The target is a DUF1579 domain-containing protein from an unclassified member of the Pseudomonadota. The site of interest is a stretch of strands and adjoining loops, rich in methionine and aromatic residues, with polar side chains among them. The binder is a 119-residue nanobody. Every structure and outcome here is a computed prediction, untested by experiment.

Target sequence: MKARNILLSLLFSLASVAYSSEKSAPDQKMAEMMKAWQDSATPGPEHAMLKSLVGKWKVTTKSWQSEGAVPEETVGSSTFKSILGGRFVQQDFKGKMMGQSYEGTGMMGYNNVTKKFESTWHDSMSTASMRLEGTFDPTTKVIAETGEYHCPIRKSSQKMRSEFKIIDNNNATFTMYMPDMATGKEFKGMEQVYKRQ

Starting nanobody: QVQLVESGGGLVQAGGTLKLSCAASGSISSFVKMAWYRQAPGKQRELVASILRDGGTDYADSVKGRFTISKDNAENTLYLRMNSLKPEDTAVYYCKAQTPLFMLAFGYWGQGTQVTVSS

Predicted complex (target, then binder):
């Protein structure tokens, strides 16, 4: 931006020789607005982190009905793609859940204005949209997100939280926590181990 | 809250027949899988039979050929017809309904009904 201010000053001086070298209040306001727009629109380190997921992954999923239950374990696959100029990553998952074919599509991004990661999920088992948002902790390397779903059995909104950890170029984990249907206490409802193929 | 309520248990002589029912307070057509489990005293809860949304069924080896799982979506009820009952079938029988939501194995249990098979 500062290097572009010199360029803009050169172009401006060609068009307005009669004016002072000092920027007017409207010119300063315009420059601030353009910088805010550019900062909001420009992919940064958080977008590069998400882009590191691009590729195909073997996904081992464990799902628990309640705290301490024996989990159901299945193997599926995901493909991650960088889209919309590197601003988002789309995940397409295929596998099985409870013996049925399962497909899901997710989107992950980072909002430069709110400083939040934002994620969505849609699947072949319901008409609901899941939306999560949260932050990255560089100490743990975890993107921690929270959101809500409307439970069709309880007919009410239920909170959930997730942890997504990019361990290295070839390894990641995802964990989802939700309230137990009987007790209301939070438990680990699902865990995924991603291995790059 | 959605409830699953089992009924039809009781005391029966070996070789007898019982039909268990599990009434749901809501629609059962939305569940991907429904099942009967049983738990004998001092034992872990075990799967007896399951039925998928598309109608596919599966049975534990110990009950195959003797028990039949079925459901009626219009009545929101799951059934277990138990023929040729043995004393080893004595247990509390539980209804379970399951659906995935956002890749979670979401499930709900009934309260159970006692089946006692006398020799």
């Amino acid at each position: 931006m500062k290097a572009r201010n010199i360029l803009l000053s050169l172009l401006f001086s060609l068009a307005s020789v009669a004016y002072s070298s000092e920027k007017s209040a409207p010119d300063q306001k315009m420059a601030e607005m353009m910088k805010a727009w550019q900062d909001s629109a420009t992919p940064g380190p958080e977008h590069a982190m998400l882009k590191s997921l691009v590729g195909k992954w073997k996904v081992t999923t464990k799902s628990w009905q309640s705290e301490g239950a024996v989990p159901e374990e299945t193997v599926g696959s995901s493909t991650f793609k960088s889209i919309l100029g590197g601003r988002f990553v789309q995940q397409d998952f295929k596998g099985k859940m409870m013996g049925q074919s399962y497909e899901g599509t997710g989107m992950m991004g980072y909002n430069n204005v709110t400083k939040k990661f934002e994620s969505t999920w849609h699947d072949s088992m319901s008409t609901a949209s899941m939306r999560l948002e949260g932050t990255f902790d560089p100490t743990t390397k975890v993107i921690a997100e929270t959101g809500e779903y409307h439970c069709p059995i309880r007919k009410s909104s239920q909170k959930m939280r997730s942890e997504f950890k990019i361990i290295d170029n070839n390894n990641a984990t995802f964990t989802m926590y939700m309230p137990d249907m009987a007790t209301g206490k939070e438990f680990k409802g699902m865990e995924q181990v991603y291995k790059r193929q | 809250q959605v409830q699953l309520v089992e009924s039809g248990g009781g005391l029966v002589q070996a070789g007898g027949t019982l039909k268990l029912s599990c009434a749901a307070s809501g629609s059962i057509s939305s569940f991907v899988k429904m099942a009967w489990y049983r738990q004998a005293p001092g034992k872990q809860r075990e799967l007896v039979a399951s039925i998928l949304r598309d109608g596919g069924t599966d049975y534990a080896d110990s009950v195959k050929g003797r028990f039949t799982i079925s459901k009626d979506n219009a009545e929101n009820t799951l059934y277990l017809r138990m023929n040729s009952l043995k004393p080893e079938d004595t247990a509390v029988y539980y209804c379970k309904a399951q659906t995935p939501l956002f890749m979670l194995a979401f499930g709900y249990w009934g309260q159970g009904t006692q089946v006692t098979v006398s020799s």

Residues are numbered sequentially along each chain, with no antibody numbering scheme. At the start, the binder's CDR3 makes most of the contacts, while V32 in CDR1 and L52 in CDR2 rest against the target's Q100. Each trial changes the best design so far, called the parent.

The first trial, P100→V + F106→L in CDR3, is predicted to boost binding. Valine sits against the same target residues as proline did: M97, M98 and M125. Leucine keeps the target's M178 but trades I153 and M181 for P152. Elsewhere, the binder's V2 gains a backbone hydrogen bond with the target's I153, and its A105 reaches the target's Q65. Releasing proline's backbone constraint may let the loop settle differently, though neither change is tested alone. This design becomes the parent.

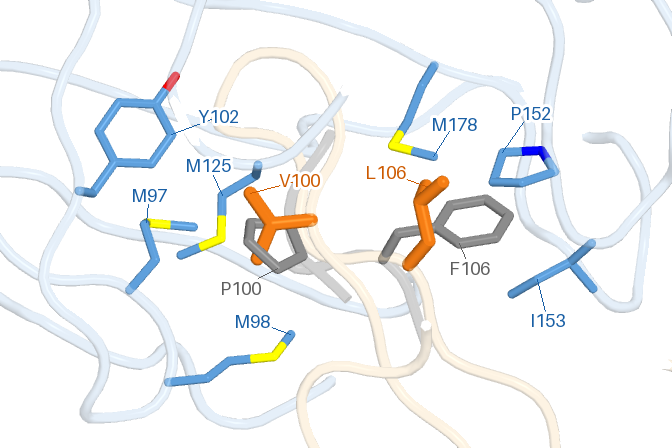
P100→V + F106→L near the target's M97, M98, M125, P152 and M178, with old side chains gray, new ones orange and target residues blue. Here and below, any dashes link polar atoms that lie close in one sampled model; some don't hold up in repeat predictions, and the text doesn't count them.

With L101→H + F102→Y + L106→G + Y108→W, the nanobody is far less likely to bind, by the model. No reliable placement emerges, so only the old contacts offer clues. In the parent, L101 touches the target's Y149, L106 its P152 and M178, and Y108 its I153. F102 nestles among the target's W121, A128, S129, M130 and Y149, with a backbone hydrogen bond to D123. Adding polar groups here while removing the side chain at 106 plausibly spoils a greasy fit.

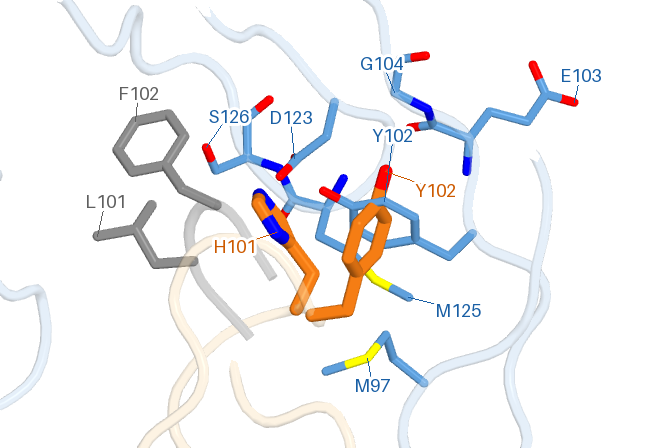
F102→Y and L101→H laid onto the parent's pose, near the target's Y102, D123, M125 and S126.

L101→F + F102→Q + M103→L + L104→V is predicted to destabilize the complex severely, leaving no dependable pose. These changes rewrite the middle of CDR3, where the parent's M103 lies against the target's F93, Y102, W121, M190 and Q192, and L104 against M176, M178 and G189. Three swaps stay hydrophobic but alter shape, and glutamine replaces a ring with a polar amide. Any of them could be responsible.

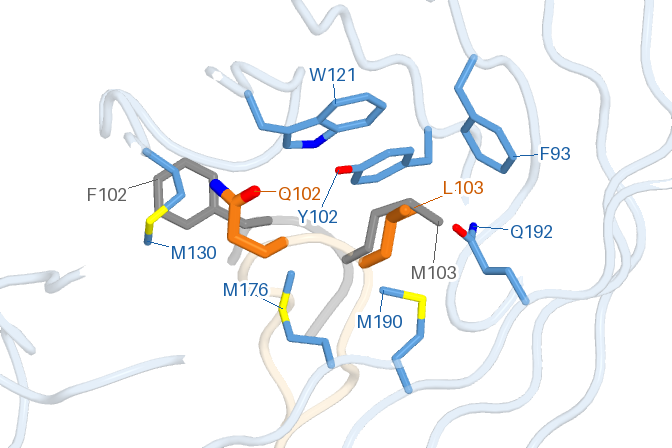
F102→Q and M103→L, with the target's F93, Y102, W121, M130 and M190.

The pair F102→W + L106→I is predicted to diminish binding. Tryptophan keeps the backbone bond to the target's D123 and reaches M160, but gives up A128 and Y149. Isoleucine holds the target's M178 and loses P152. The binder's L104 and Y108 pick up the target's M190 and M181, respectively, without making up the difference. The larger ring seems to be accommodated, perhaps at some cost in fit, and the parent stays.

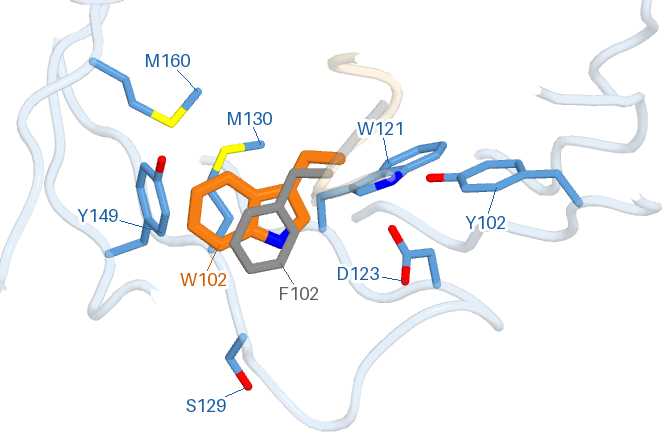
F102→W among the target's W121, D123, S129, M130, Y149 and M160.

Next, V100→P + G107→K is predicted to be very harmful. The model cannot settle on a complex. Proline made the same contacts as valine in the starting design, so suspicion leans toward lysine. It puts a charge where glycine only grazed the target's Q65, I153 and M181, a largely nonpolar spot. Undoing the valine may contribute too.

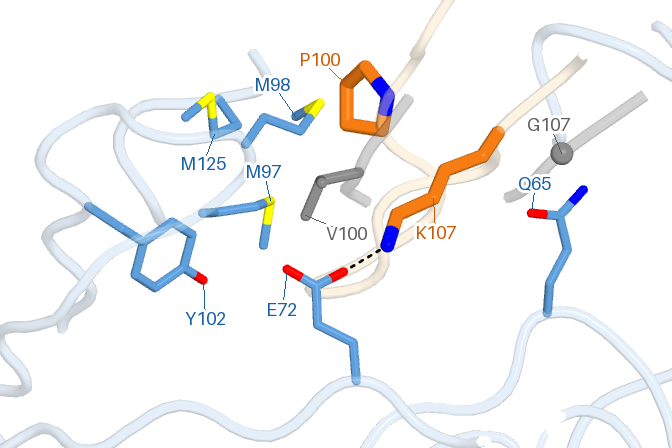
V100→P + G107→K, with the target's Q65, E72, M97, M98 and M125.

The variant L52→I + L106→Y is predicted to bind more tightly. In CDR2, isoleucine only brushes the target's M98 to Q100, much as leucine did. Tyrosine leaves the target's P152 but covers M178 and M181 and hydrogen bonds to Y149, a sensible pairing of a ring with methionines and a hydroxyl with a polar partner. The binder's K33 now meets the target's M98, and R53 and D54 form backbone hydrogen bonds to its Q100, while the V2 bond disappears. Tyrosine is the more visible improvement, but isoleucine could be helping its CDR2 neighbors. Both carry forward.

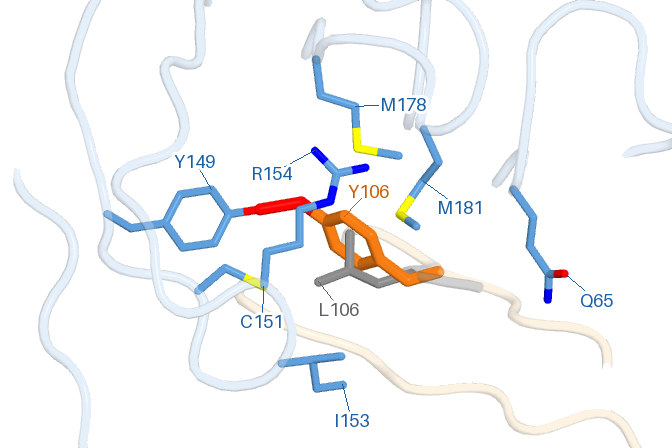
L106→Y beside the target's Y149, I153, R154, M178 and M181.

D54→H + K96→T + F102→I + M103→Y makes binding much less likely, by the model, and yields no trustworthy pose. In the parent, D54 bonds to the target's Q100 and K96 to its Q65. Threonine is probably too short to replace that lysine. Meanwhile, position 102 loses its ring, and a rigid tyrosine replaces the flexible methionine against the target's F93, Y102 and Q192.

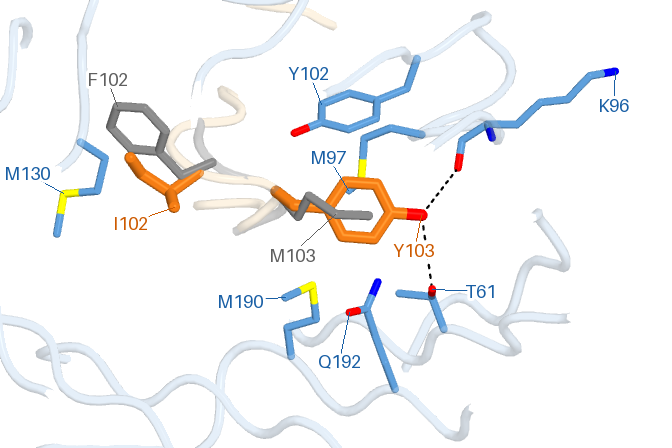
M103→Y and F102→I, with the target's M97, Y102, M130, M190 and Q192.

For K33→T + Y108→G, the prediction is much weaker binding. In CDR1, threonine replaces lysine's packing against the target's M98 with a hydrogen bond to that residue's backbone. At the end of CDR3, glycine abandons the target's I153 and M181, which tyrosine covered. The binder's V32 also loses the target's M98, and R53 loses its bond to Q100. The new hydrogen bond apparently cannot pay for the lost packing.

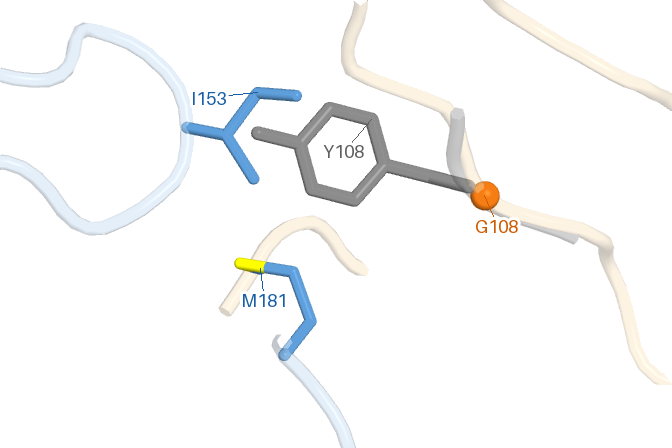
Y108→G next to the target's I153 and M181.

Combining F31→V + I52→T + F102→W + L104→F is predicted to diminish binding sharply. The parent's F31 has no lasting target contact and I52 only a faint one, whereas F102 and L104 are closely engaged. Two bulkier side chains may crowd the surface around the target's M130, M176 and M178. Tryptophan at 102 gave a pose earlier, so it seems insufficient to explain why none is found now.

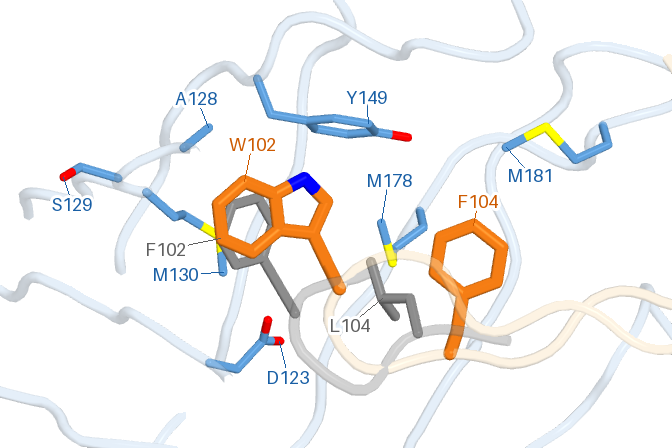
F102→W and L104→F, with the target's D123, M130, Y149, M178 and M181.

The complex is predicted to be strongly destabilized by R53→S + T99→K + F102→S + Y106→N. With no credible pose, the explanation rests on what is removed. Small polar residues replace the rings against the target's M130, Y149, M178 and M181, and serine shortens a side chain that leaned on its Q100. Lysine also brings a charge to where threonine skimmed the target's M98 and I153.

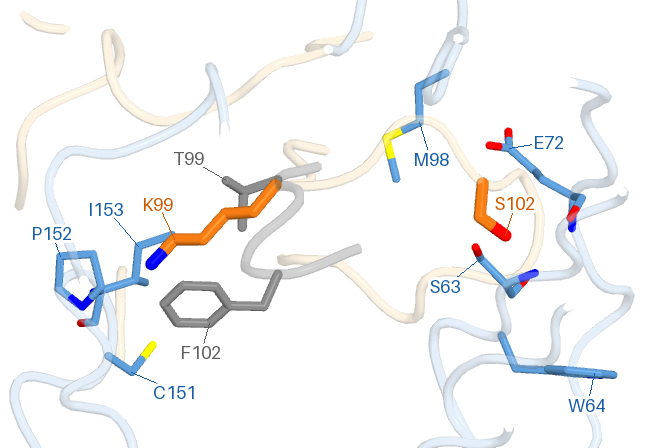
F102→S and T99→K laid onto the parent's pose, near the target's M98, C151, P152 and I153.

I52→L + L101→M + F102→V + Y108→F is predicted to be very harmful to binding. The model again fails to place the nanobody with confidence. Leucine at 52 worked in earlier parents, and the changes at 101 and 108 are chemically mild. Valine at 102 is the likeliest cause, since it can fill little of the space between the target's W121, M130 and Y149, but this remains an inference.

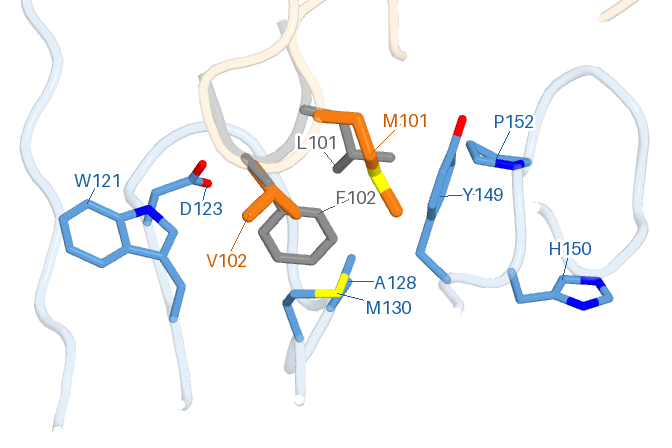
F102→V and L101→M, with the target's W121, A128, M130, Y149 and P152.

A nanobody carrying K96→V + V100→R is predicted to bind far more weakly. No convincing complex forms. Valine at 96 cannot make lysine's hydrogen bond to the target's Q65. Arginine at 100 brings a long, charged side chain to the target's M97, M98 and M125, a nonpolar cluster that has accepted compact proline and valine. Either change could be costly.

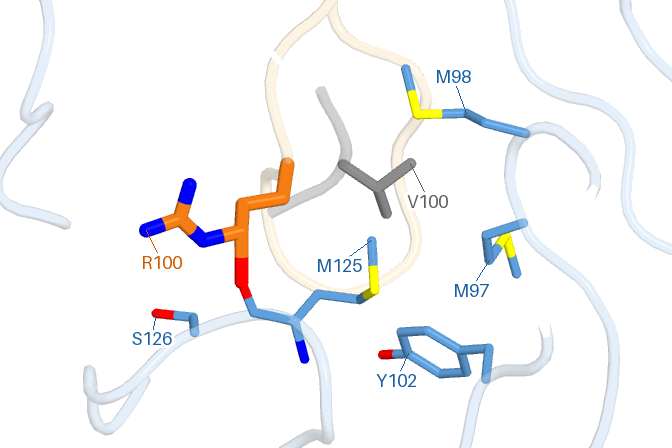
V100→R by the target's M97, M98 and M125.

D58→T + Q98→A + A105→Q + G107→Y is predicted to stabilize the complex. Position 58 in CDR2 stays clear of the target. Alanine at 98 keeps the target's M98 but lets go of Q65. Glutamine at 105, where alanine touched only Q65, packs against the target's S63, Q65 and M98 and hydrogen bonds to Q65 and E72. Tyrosine at 107 turns a glancing contact into packing on Q65 and M181, and the binder's M103 gains the target's M97. An amide suits this polar patch, and shrinking 98 may make room for it. All four changes enter the parent, with their individual shares unknown.

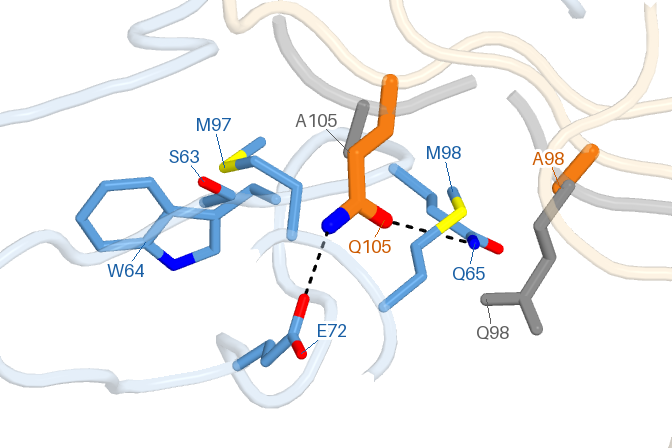
A105→Q and Q98→A, with the target's S63, Q65, E72 and M98.

The trial A98→L + L101→V is predicted to weaken binding. Leucine at 98 regains the target's Q65, while the binder's Q105 switches a hydrogen bond from the target's E72 to S63. The shorter valine keeps the target's Y149 but loses C151. Crowding of Q105 or thinner packing at 101 could explain the drop, and the parent is retained.

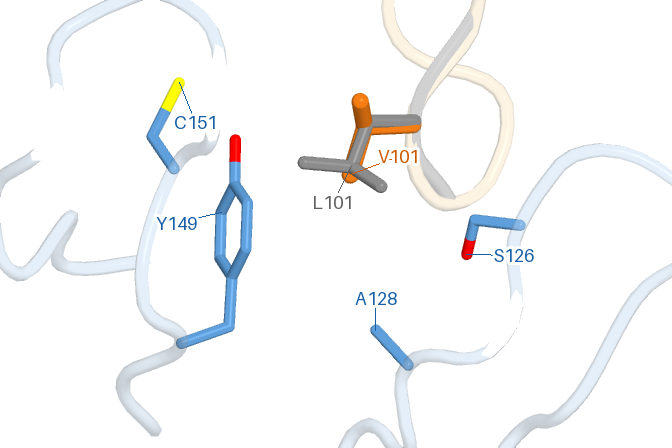
L101→V near the target's S126, A128, Y149 and C151.

With I52→N + L101→W + F102→L + M103→L, predicted binding falls steeply. There is no reliable pose to inspect. Asparagine makes a marginal contact polar, tryptophan adds bulk beside the target's Y149 and C151, and leucines replace both the ring against its M130 and the methionine against its F93. Hydrophobic character alone does not appear to be enough for this part of CDR3.

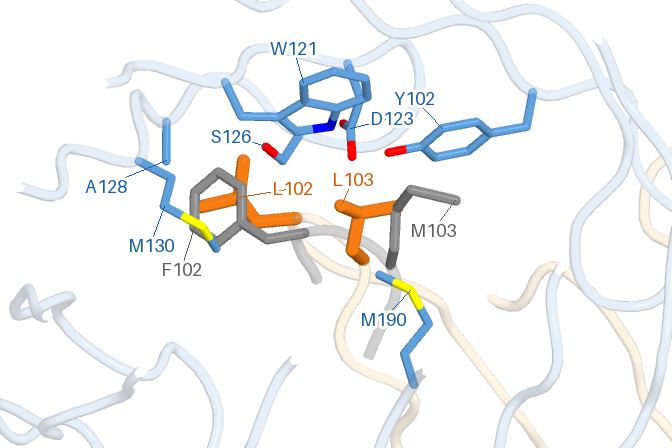
M103→L and F102→L, with the target's Y102, W121, A128, M130 and M190.

The best design overall carries L52→I + D58→T + Q98→A + P100→V + A105→Q + F106→Y + G107→Y. It is predicted to bind far better than the start, although confidence in its interface is only moderate.

Final nanobody: QVQLVESGGGLVQAGGTLKLSCAASGSISSFVKMAWYRQAPGKQRELVASIIRDGGTTYADSVKGRFTISKDNAENTLYLRMNSLKPEDTAVYYCKAATVLFMLQYYYWGQGTQVTVSS

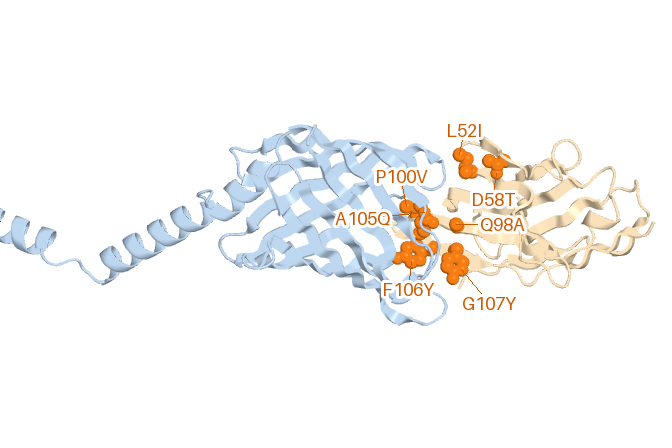
The final complex, with the target pale blue, the binder pale orange and side chains that differ from the start as orange spheres.

The predictions favor a CDR3 with a closely fitted hydrophobic center. That means compact V100 against the target's M97, M98 and M125, L101 on Y149 and C151, F102 by M130 and Y149, flexible M103 on F93 and Y102, and L104 on M176 and M178. Every variant that alters positions 101 to 104 fares worse, although always with several changes at once.

Around that center, the predictions favor tyrosines at binder positions 106 to 108, covering the target's I153, M178 and M181, with Y106 hydrogen bonding to Y149. They also favor K96 and Q105 as partners for the target's Q65 and E72, alongside a small residue at 98. CDR1 and CDR2 add support at the target's M98 and Q100. The changes to avoid, by the model, are new charges beside the methionines, replacing the ring at 102, and stripping the aromatic side chains from the end of the loop.